Designing a minibinder against cysteine dioxygenase

The target is cysteine dioxygenase from Candidatus Vogelbacteria bacterium, possibly a single domain of it.

Target sequence: MSCKPKRKVLFKNPDIVIFTLTWQPGDRGTIHRHSGSHMSLTKVLRGQIIETHFDKATDKYVESSSQFYSAGQVVQDGGLDAHRLSNGSNDITVTLHTEMPPMNEIQIPNEKIILWHKPITQPHT

Starting binder, 64 residues: MSAARRRYYARLHREVLRVLREPPPPPLPPPPPGEGPEAEVERIHRYYSRRFVARVRATLRRFQ

Co-folded model of the target and the binder:
Amino acid sequence: MSCKPKRKVLFKNPDIVIFTLTWQPGDRGTIHRHSGSHMSLTKVLRGQIIETHFDKATDKYVESSSQFYSAGQVVQDGGLDAHRLSNGSNDITVTLHTEMPPMNEIQIPNEKIILWHKPITQPHT
Amino acid sequence: MSAARRRYYARLHREVLRVLREPPPPPLPPPPPGEGPEAEVERIHRYYSRRFVARVRATLRRFQ
Repeated sequence: MSCKPKRKVLFKNPDIVIFTLTWQPGDRGTIHRHSGSHMSLTKVLRGQIIETHFDKATDKYVESSSQFYSAGQVVQDGGLDAHRLSNGSNDITVTLHTEMPPMNEIQIPNEKIILWHKPITQPHT
Repeated sequence: MSAARRRYYARLHREVLRVLREPPPPPLPPPPPGEGPEAEVERIHRYYSRRFVARVRATLRRFQ
């Protein structure tokens, strides 16, 4: 249930927000797209990140590809497609994020997501 | 967003990316024996919150 990375803001003004995410093993971010600007940069400071892309097809978002990034590498987010970041290692991963300007993420509802060969998991209710 | 604002953010983005891609900072000293990964993470946070933020703020001043 608590599988989200921990966020720490280092600096923010109207033009930029700089923050870190600390990822425990198994942590995953949301599947989301960005409203407006696409000037988002992520540097892996420790560990590994998996970026998973989701392509919009009509009214659904379909898992399409994944890429690994190791410490020192930069993920550039300049597209309109949805994506998810997740911890790609069995240890703590740390990423540094910049958004220019600061922007809202638009979370994609679960019912609009199609995963590769994964069953739909119901929440514990 | 106007075309002028888009060009401004594109320029800012290029400068921040350049700073992100500079050679890594000097190696942190090794942690004392027996420290867990949380201590390493805290040292990473301290280093980047001081150095990287200072570089980005210097870049922003050049845009003003």

The site lies mostly on strands, mixing nonpolar target residues such as Phe11, Leu41 and Met100 with the charged Asp15, Lys43 and Arg46. The binder meets it with two helices joined by a loop. All structures and binding effects here are predictions from modelled interfaces, not measurements.

Each round alters the best design so far and is compared with it. Replacements always refer to the binder.

1. Problem: Is the E40D, R57W variant predicted to outperform the starting design? Solution: No, it underperforms. In the second helix, the shorter Asp40 keeps the salt bridge to target Arg46 but stops packing against it, while Trp57 rests on target Phe11 as arginine did. Binder Arg5 loses its salt bridge to target Asp15. Both replacements are dropped.

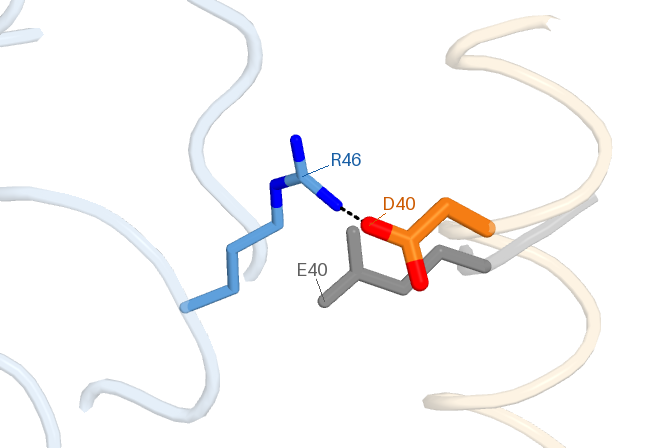
E40D beside target Arg46, with the old side chain gray, the new one orange and target residues blue. Only one of the repeated predictions is pictured each time, with dashes for its possible hydrogen bonds; the description keeps to bonds found in a majority of the models.

2. Problem: Would Y9F with P24L be expected to mature affinity? Solution: Yes, predicted affinity rises. Phe9 in the first helix gives up tyrosine's hydrogen bond to target Asp15 but still packs on target Asp15, Met100 and Pro101. In the loop, where proline made no steady contact, Leu24 reaches target Lys43, Leu45, Ala71 and Gly72, and binder Glu22 gains a backbone hydrogen bond to that lysine. The added nonpolar contact plausibly helps, though neither replacement is tested alone. Both carry forward.

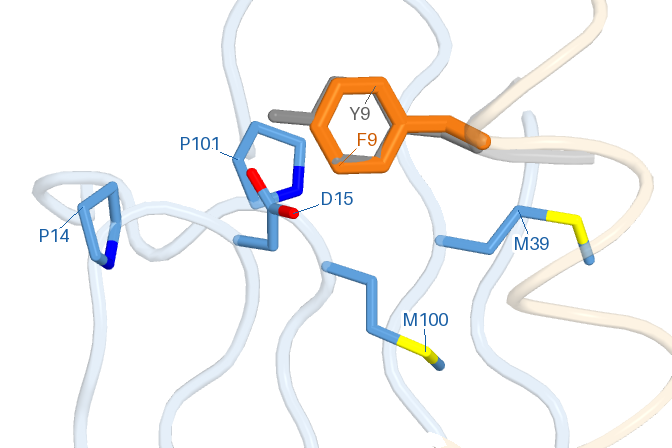
Y9F with target Asp15, Met39, Met100 and Pro101.

3. Problem: What happens to predicted binding with L20M and R21M? Solution: It likely stays put. Late in the first helix, Met20 keeps leucine's hold on target Leu41 and Lys43 and also reaches target Thr42 and Leu96. Met21 settles on target Val74, which arginine only grazed. Binder His13 and Val16 leave target Leu41, perhaps cancelling the gains. Neither replacement is kept.

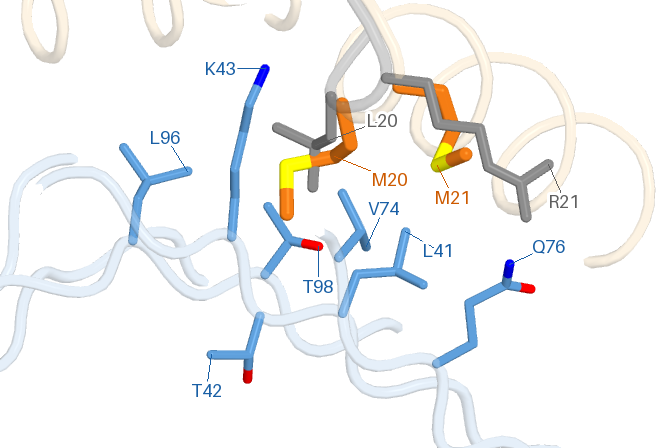
L20M and R21M near target Leu41, Lys43, Val74 and Leu96.

4. Problem: Would the R21V, E40Q, V53I variant be predicted to bind more weakly or more strongly? Solution: Probably neither. Val21 remains peripheral, and Ile53 covers target Leu10 and Ile18 as valine did. Neutral Gln40 loses the salt bridge to target Arg46, suggesting that this pairing matters little. The design stays unchanged.

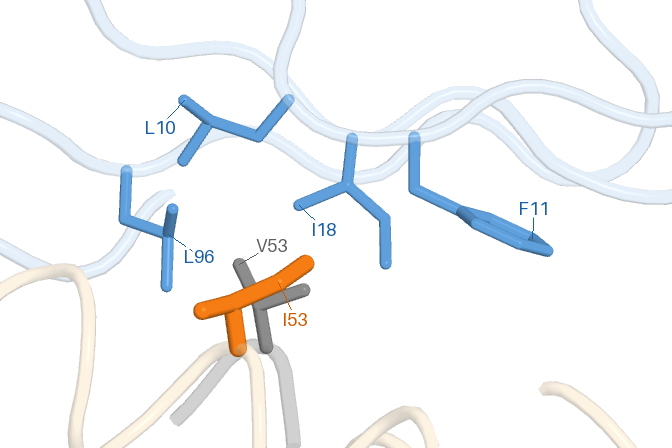
V53I with target Leu10, Phe11 and Ile18.

5. Problem: Do Y8M, R21H and E22K damage the modelled interface? Solution: Yes, binding likely suffers. Met8 touches target Asp15 without tyrosine's hydrogen bond, and His21 gains packing on target Val74. Lys22 keeps the backbone bond to target Lys43 but brings a like charge near it, a possible cost. Binder His45 also loses its hydrogen bond to target Thr20. All are discarded.

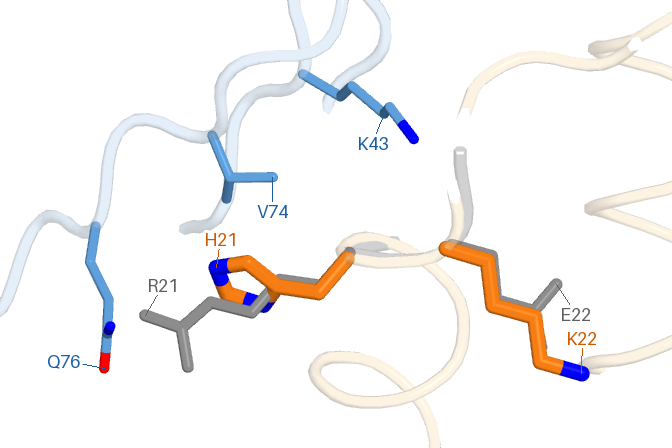
R21H and E22K near target Lys43, Val74 and Gln76.

6. Problem: Is the I44W, S49Y variant predicted to outperform the best design so far? Solution: No, it falls behind. Binder Ile44 packed on target Leu45, Arg46 and Val94, whereas Trp44 only brushes the leucine, perhaps because its ring fits poorly. Tyr49 packs on target Leu10, which serine grazed, apparently without compensating. Neither stays.

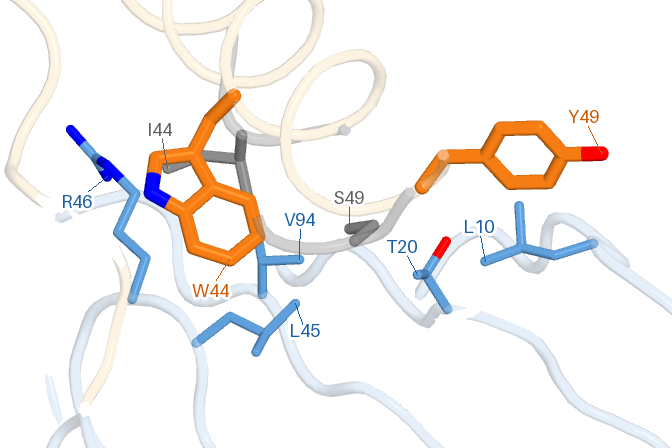
I44W and S49Y with target Leu10, Leu45, Arg46 and Val94.

7. Problem: Would G36S with E40A count as affinity-maturing? Solution: No, predicted affinity stays flat. Binder loop position 36 makes no steady contact as either residue. Ala40 abandons target Arg46, again suggesting a dispensable salt bridge. The pair is not adopted.

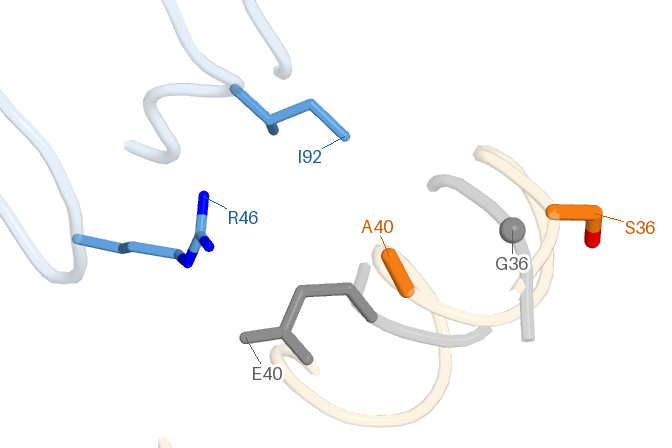
E40A and G36S with target Arg46 and Ile92.

8. Problem: How does predicted binding respond to L28N, H45L and V56I? Solution: It likely stays level. Binder loop position 28 has no steady contact before or after. In the second helix, Leu45 packs on target Thr20 without histidine's hydrogen bond, and Ile56 takes over valine's contact with target Ile18. None is kept.

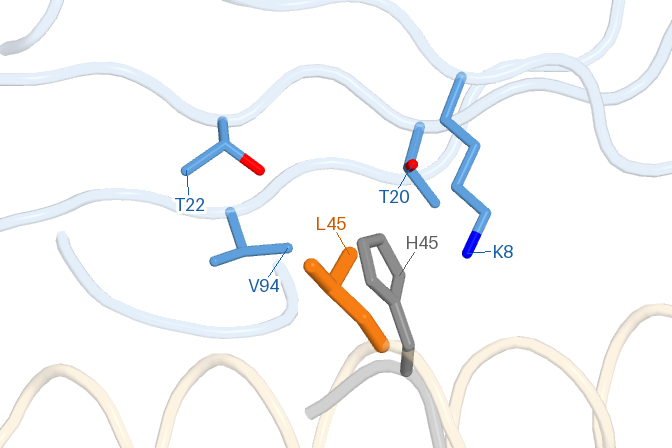
H45L with target Lys8, Thr20, Thr22 and Val94.

9. Problem: Would the Y8F, H45T, V56T variant be predicted to bind more weakly or more strongly? Solution: More strongly, most likely. Phe8 and Thr45 still pack on target Asp15 and Thr20, respectively, without the former hydrogen bonds, and Thr56 stays on target Ile18. Salt bridges appear from binder Arg5 to target Asp15 and from binder Glu42 to target Lys8. The benefit may thus be indirect, and no single replacement can claim it. All three carry forward.

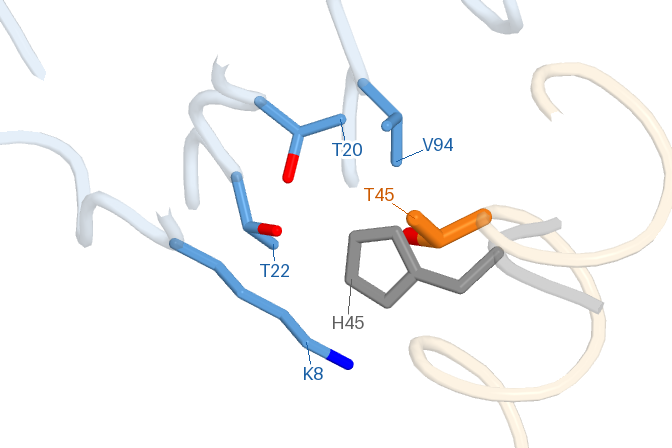
H45T with target Lys8, Thr20, Thr22 and Val94.

10. Problem: Do E42M and L60I harm the modelled interface? Solution: Yes, binding probably declines. Uncharged Met42 cannot form the salt bridge to target Lys8, and Ile60, late in the second helix, trades leucine's contact with target Phe11 for target Ile16. Either change could be responsible, and both are dropped.

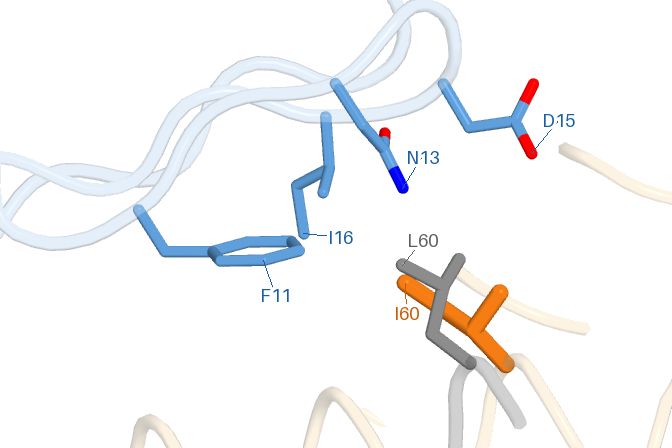
L60I with target Phe11 and Ile16.

11. Problem: Is the L12F, L20H, R21W variant expected to beat the best design so far? Solution: No, it does worse. Phe12 adds target Ile16 to its contact with target Met100, and Trp21 stays marginal. His20 gains a hydrogen bond to target Thr98 but stops packing on target Lys43. Binder Val16 leaves target Leu41 and Thr98, so the polar ring may disturb nearby packing. None is retained.

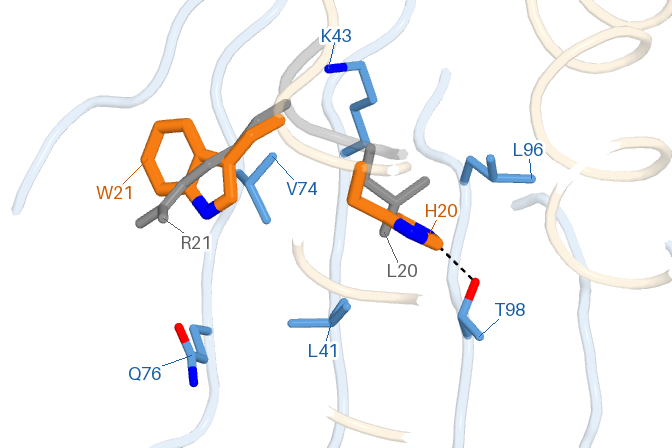
L20H and R21W near target Leu41, Lys43, Val74 and Thr98.

12. Problem: Would L17N, L20K and F52E mature affinity? Solution: No, predicted affinity erodes sharply, and the pose shifts. Both binder leucines packed on target Leu41; now Asn17 has no steady partner and Lys20 turns to target Val74 and Gln76. Glu52 lies on target Leu96, whereas phenylalanine lay on target Lys43. Polar side chains probably suit this greasy patch poorly. All are rejected.

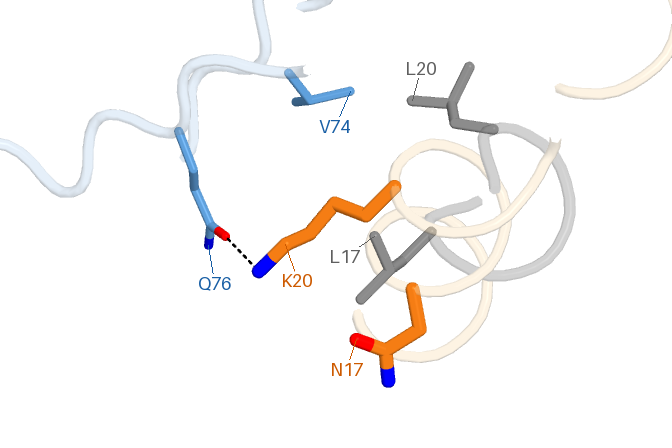
L20K and L17N with target Val74 and Gln76, the old binder laid onto the new pose.

13. Problem: What happens to predicted binding with I44T, T56I and R57P? Solution: It likely goes down. The smaller Thr44 loses isoleucine's contact with target Arg46, while Ile56 stays on target Ile18. Pro57 keeps target Phe11 and adds Ile18, but proline lacks a backbone hydrogen-bond donor and may strain the helix. The design is unchanged.

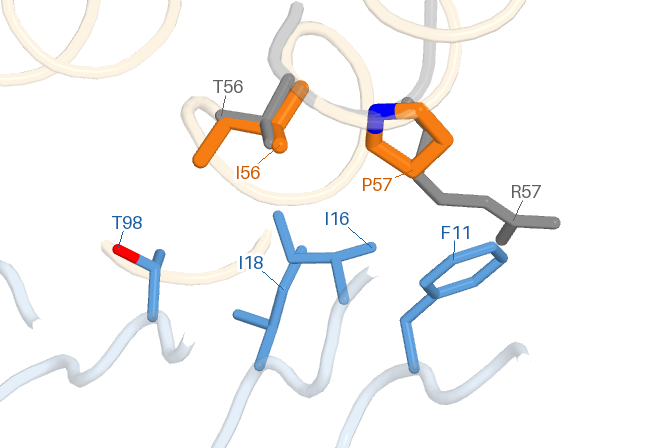
T56I and R57P with target Phe11 and Ile18.

14. Problem: Would the F9Y, L24F, S49A variant be predicted to bind more weakly or more strongly? Solution: More weakly, most likely. Tyr9 restores the hydrogen bond to target Asp15, Phe24 touches the same residues as leucine, and Ala49 gains packing on target Leu10. These contacts do not explain the decline, though binder Thr45 and Leu60 leave target Thr20 and Phe11, respectively. None is kept.

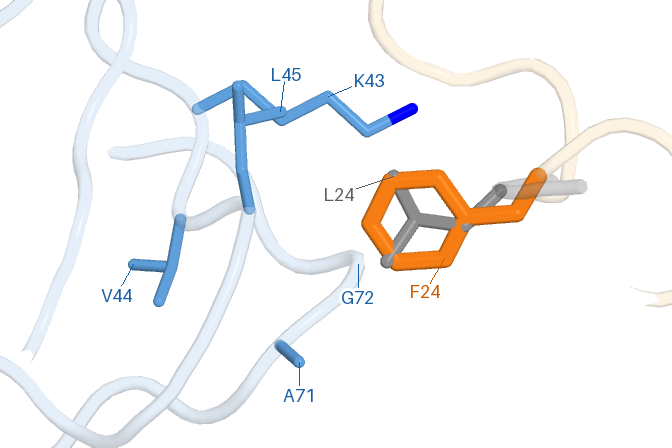
L24F with target Lys43, Leu45, Ala71 and Gly72.

15. Problem: Do F9N and F52W damage the modelled interface? Solution: Yes, binding likely suffers badly. Asn9 forfeits the ring's packing on target Asp15, Met100 and Pro101, merely skimming target Ser37. Trp52 keeps target Lys43 and adds Leu96. The lost ring is the likelier cause, though it is not isolated. Both are dropped.

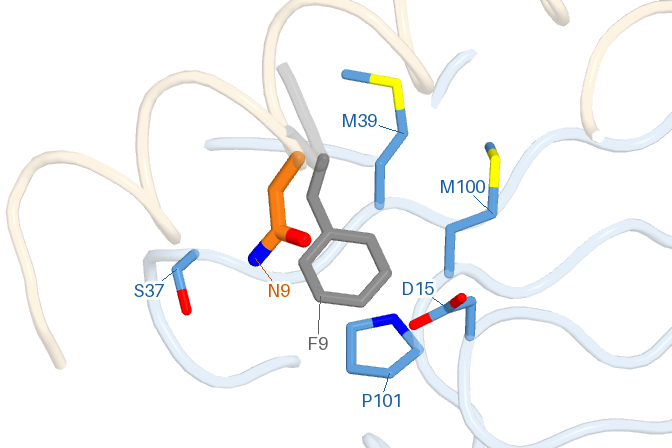
F9N with target Asp15, Ser37, Met100 and Pro101.

16. Problem: Is the L17E, L20D, L24N variant predicted to outperform the best design so far? Solution: No, it does far worse, and the model cannot place it reliably. Three binder leucines that covered target Leu41, Lys43 and Leu45 become charged or polar, presumably removing much of the hydrophobic grip. None carries forward.

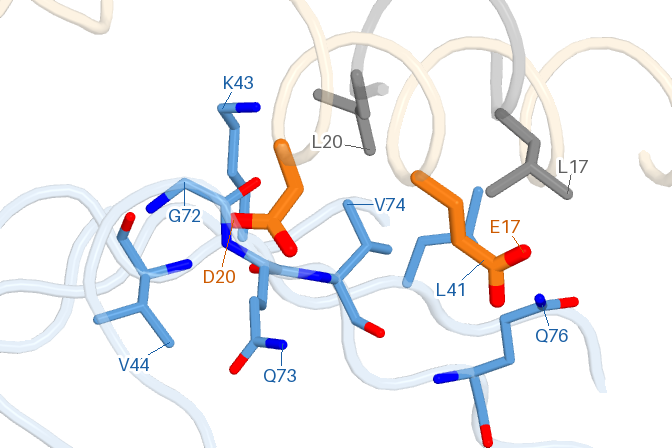
L20D and L17E near target Leu41, Lys43 and Gln76, the variant laid onto the earlier pose.

17. Problem: Would F8M, R21W and E42Q be considered affinity-maturing? Solution: No, predicted affinity falls steeply. Met8 still packs on target Asp15, Trp21 only grazes target Lys43, and Gln42 loses the salt bridge to target Lys8. That loss may contribute, but the contacts hardly explain so large a drop. All are discarded.

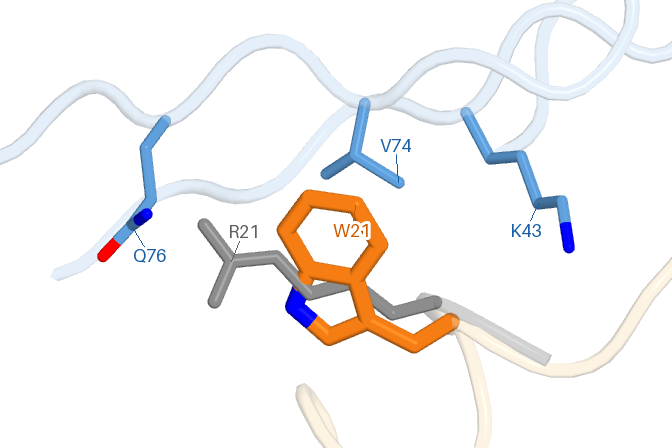
R21W with target Lys43, Val74 and Gln76.

The best design overall comes from round 9 and carries Y8F, Y9F, P24L, H45T and V56T. It is predicted to bind better than the start, with a confidently modelled interface.

Final sequence: MSAARRRFFARLHREVLRVLREPLPPPLPPPPPGEGPEAEVERITRYYSRRFVARTRATLRRFQ

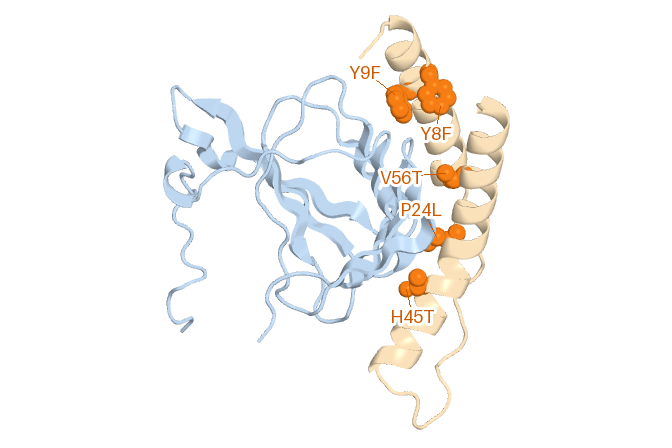
The final complex, with the target pale blue, the binder pale orange and changed side chains as orange spheres.

The predictions favor a largely nonpolar grip: binder Phe9 against target Met100 and Pro101, Leu17 and Leu20 on target Leu41, and Leu24 reaching from the loop to target Lys43 and Leu45. They also favor keeping binder Phe8 at target Asp15, Ile44 at target Arg46 and the acidic Glu42 opposite target Lys8, while binder position 40 can do without its charge. Since replacements always come in groups, these preferences are inferences. The predictions argue against small polar or charged residues at binder positions 9, 17, 20 and 24, proline in the second helix, and trading good packing for an extra hydrogen bond.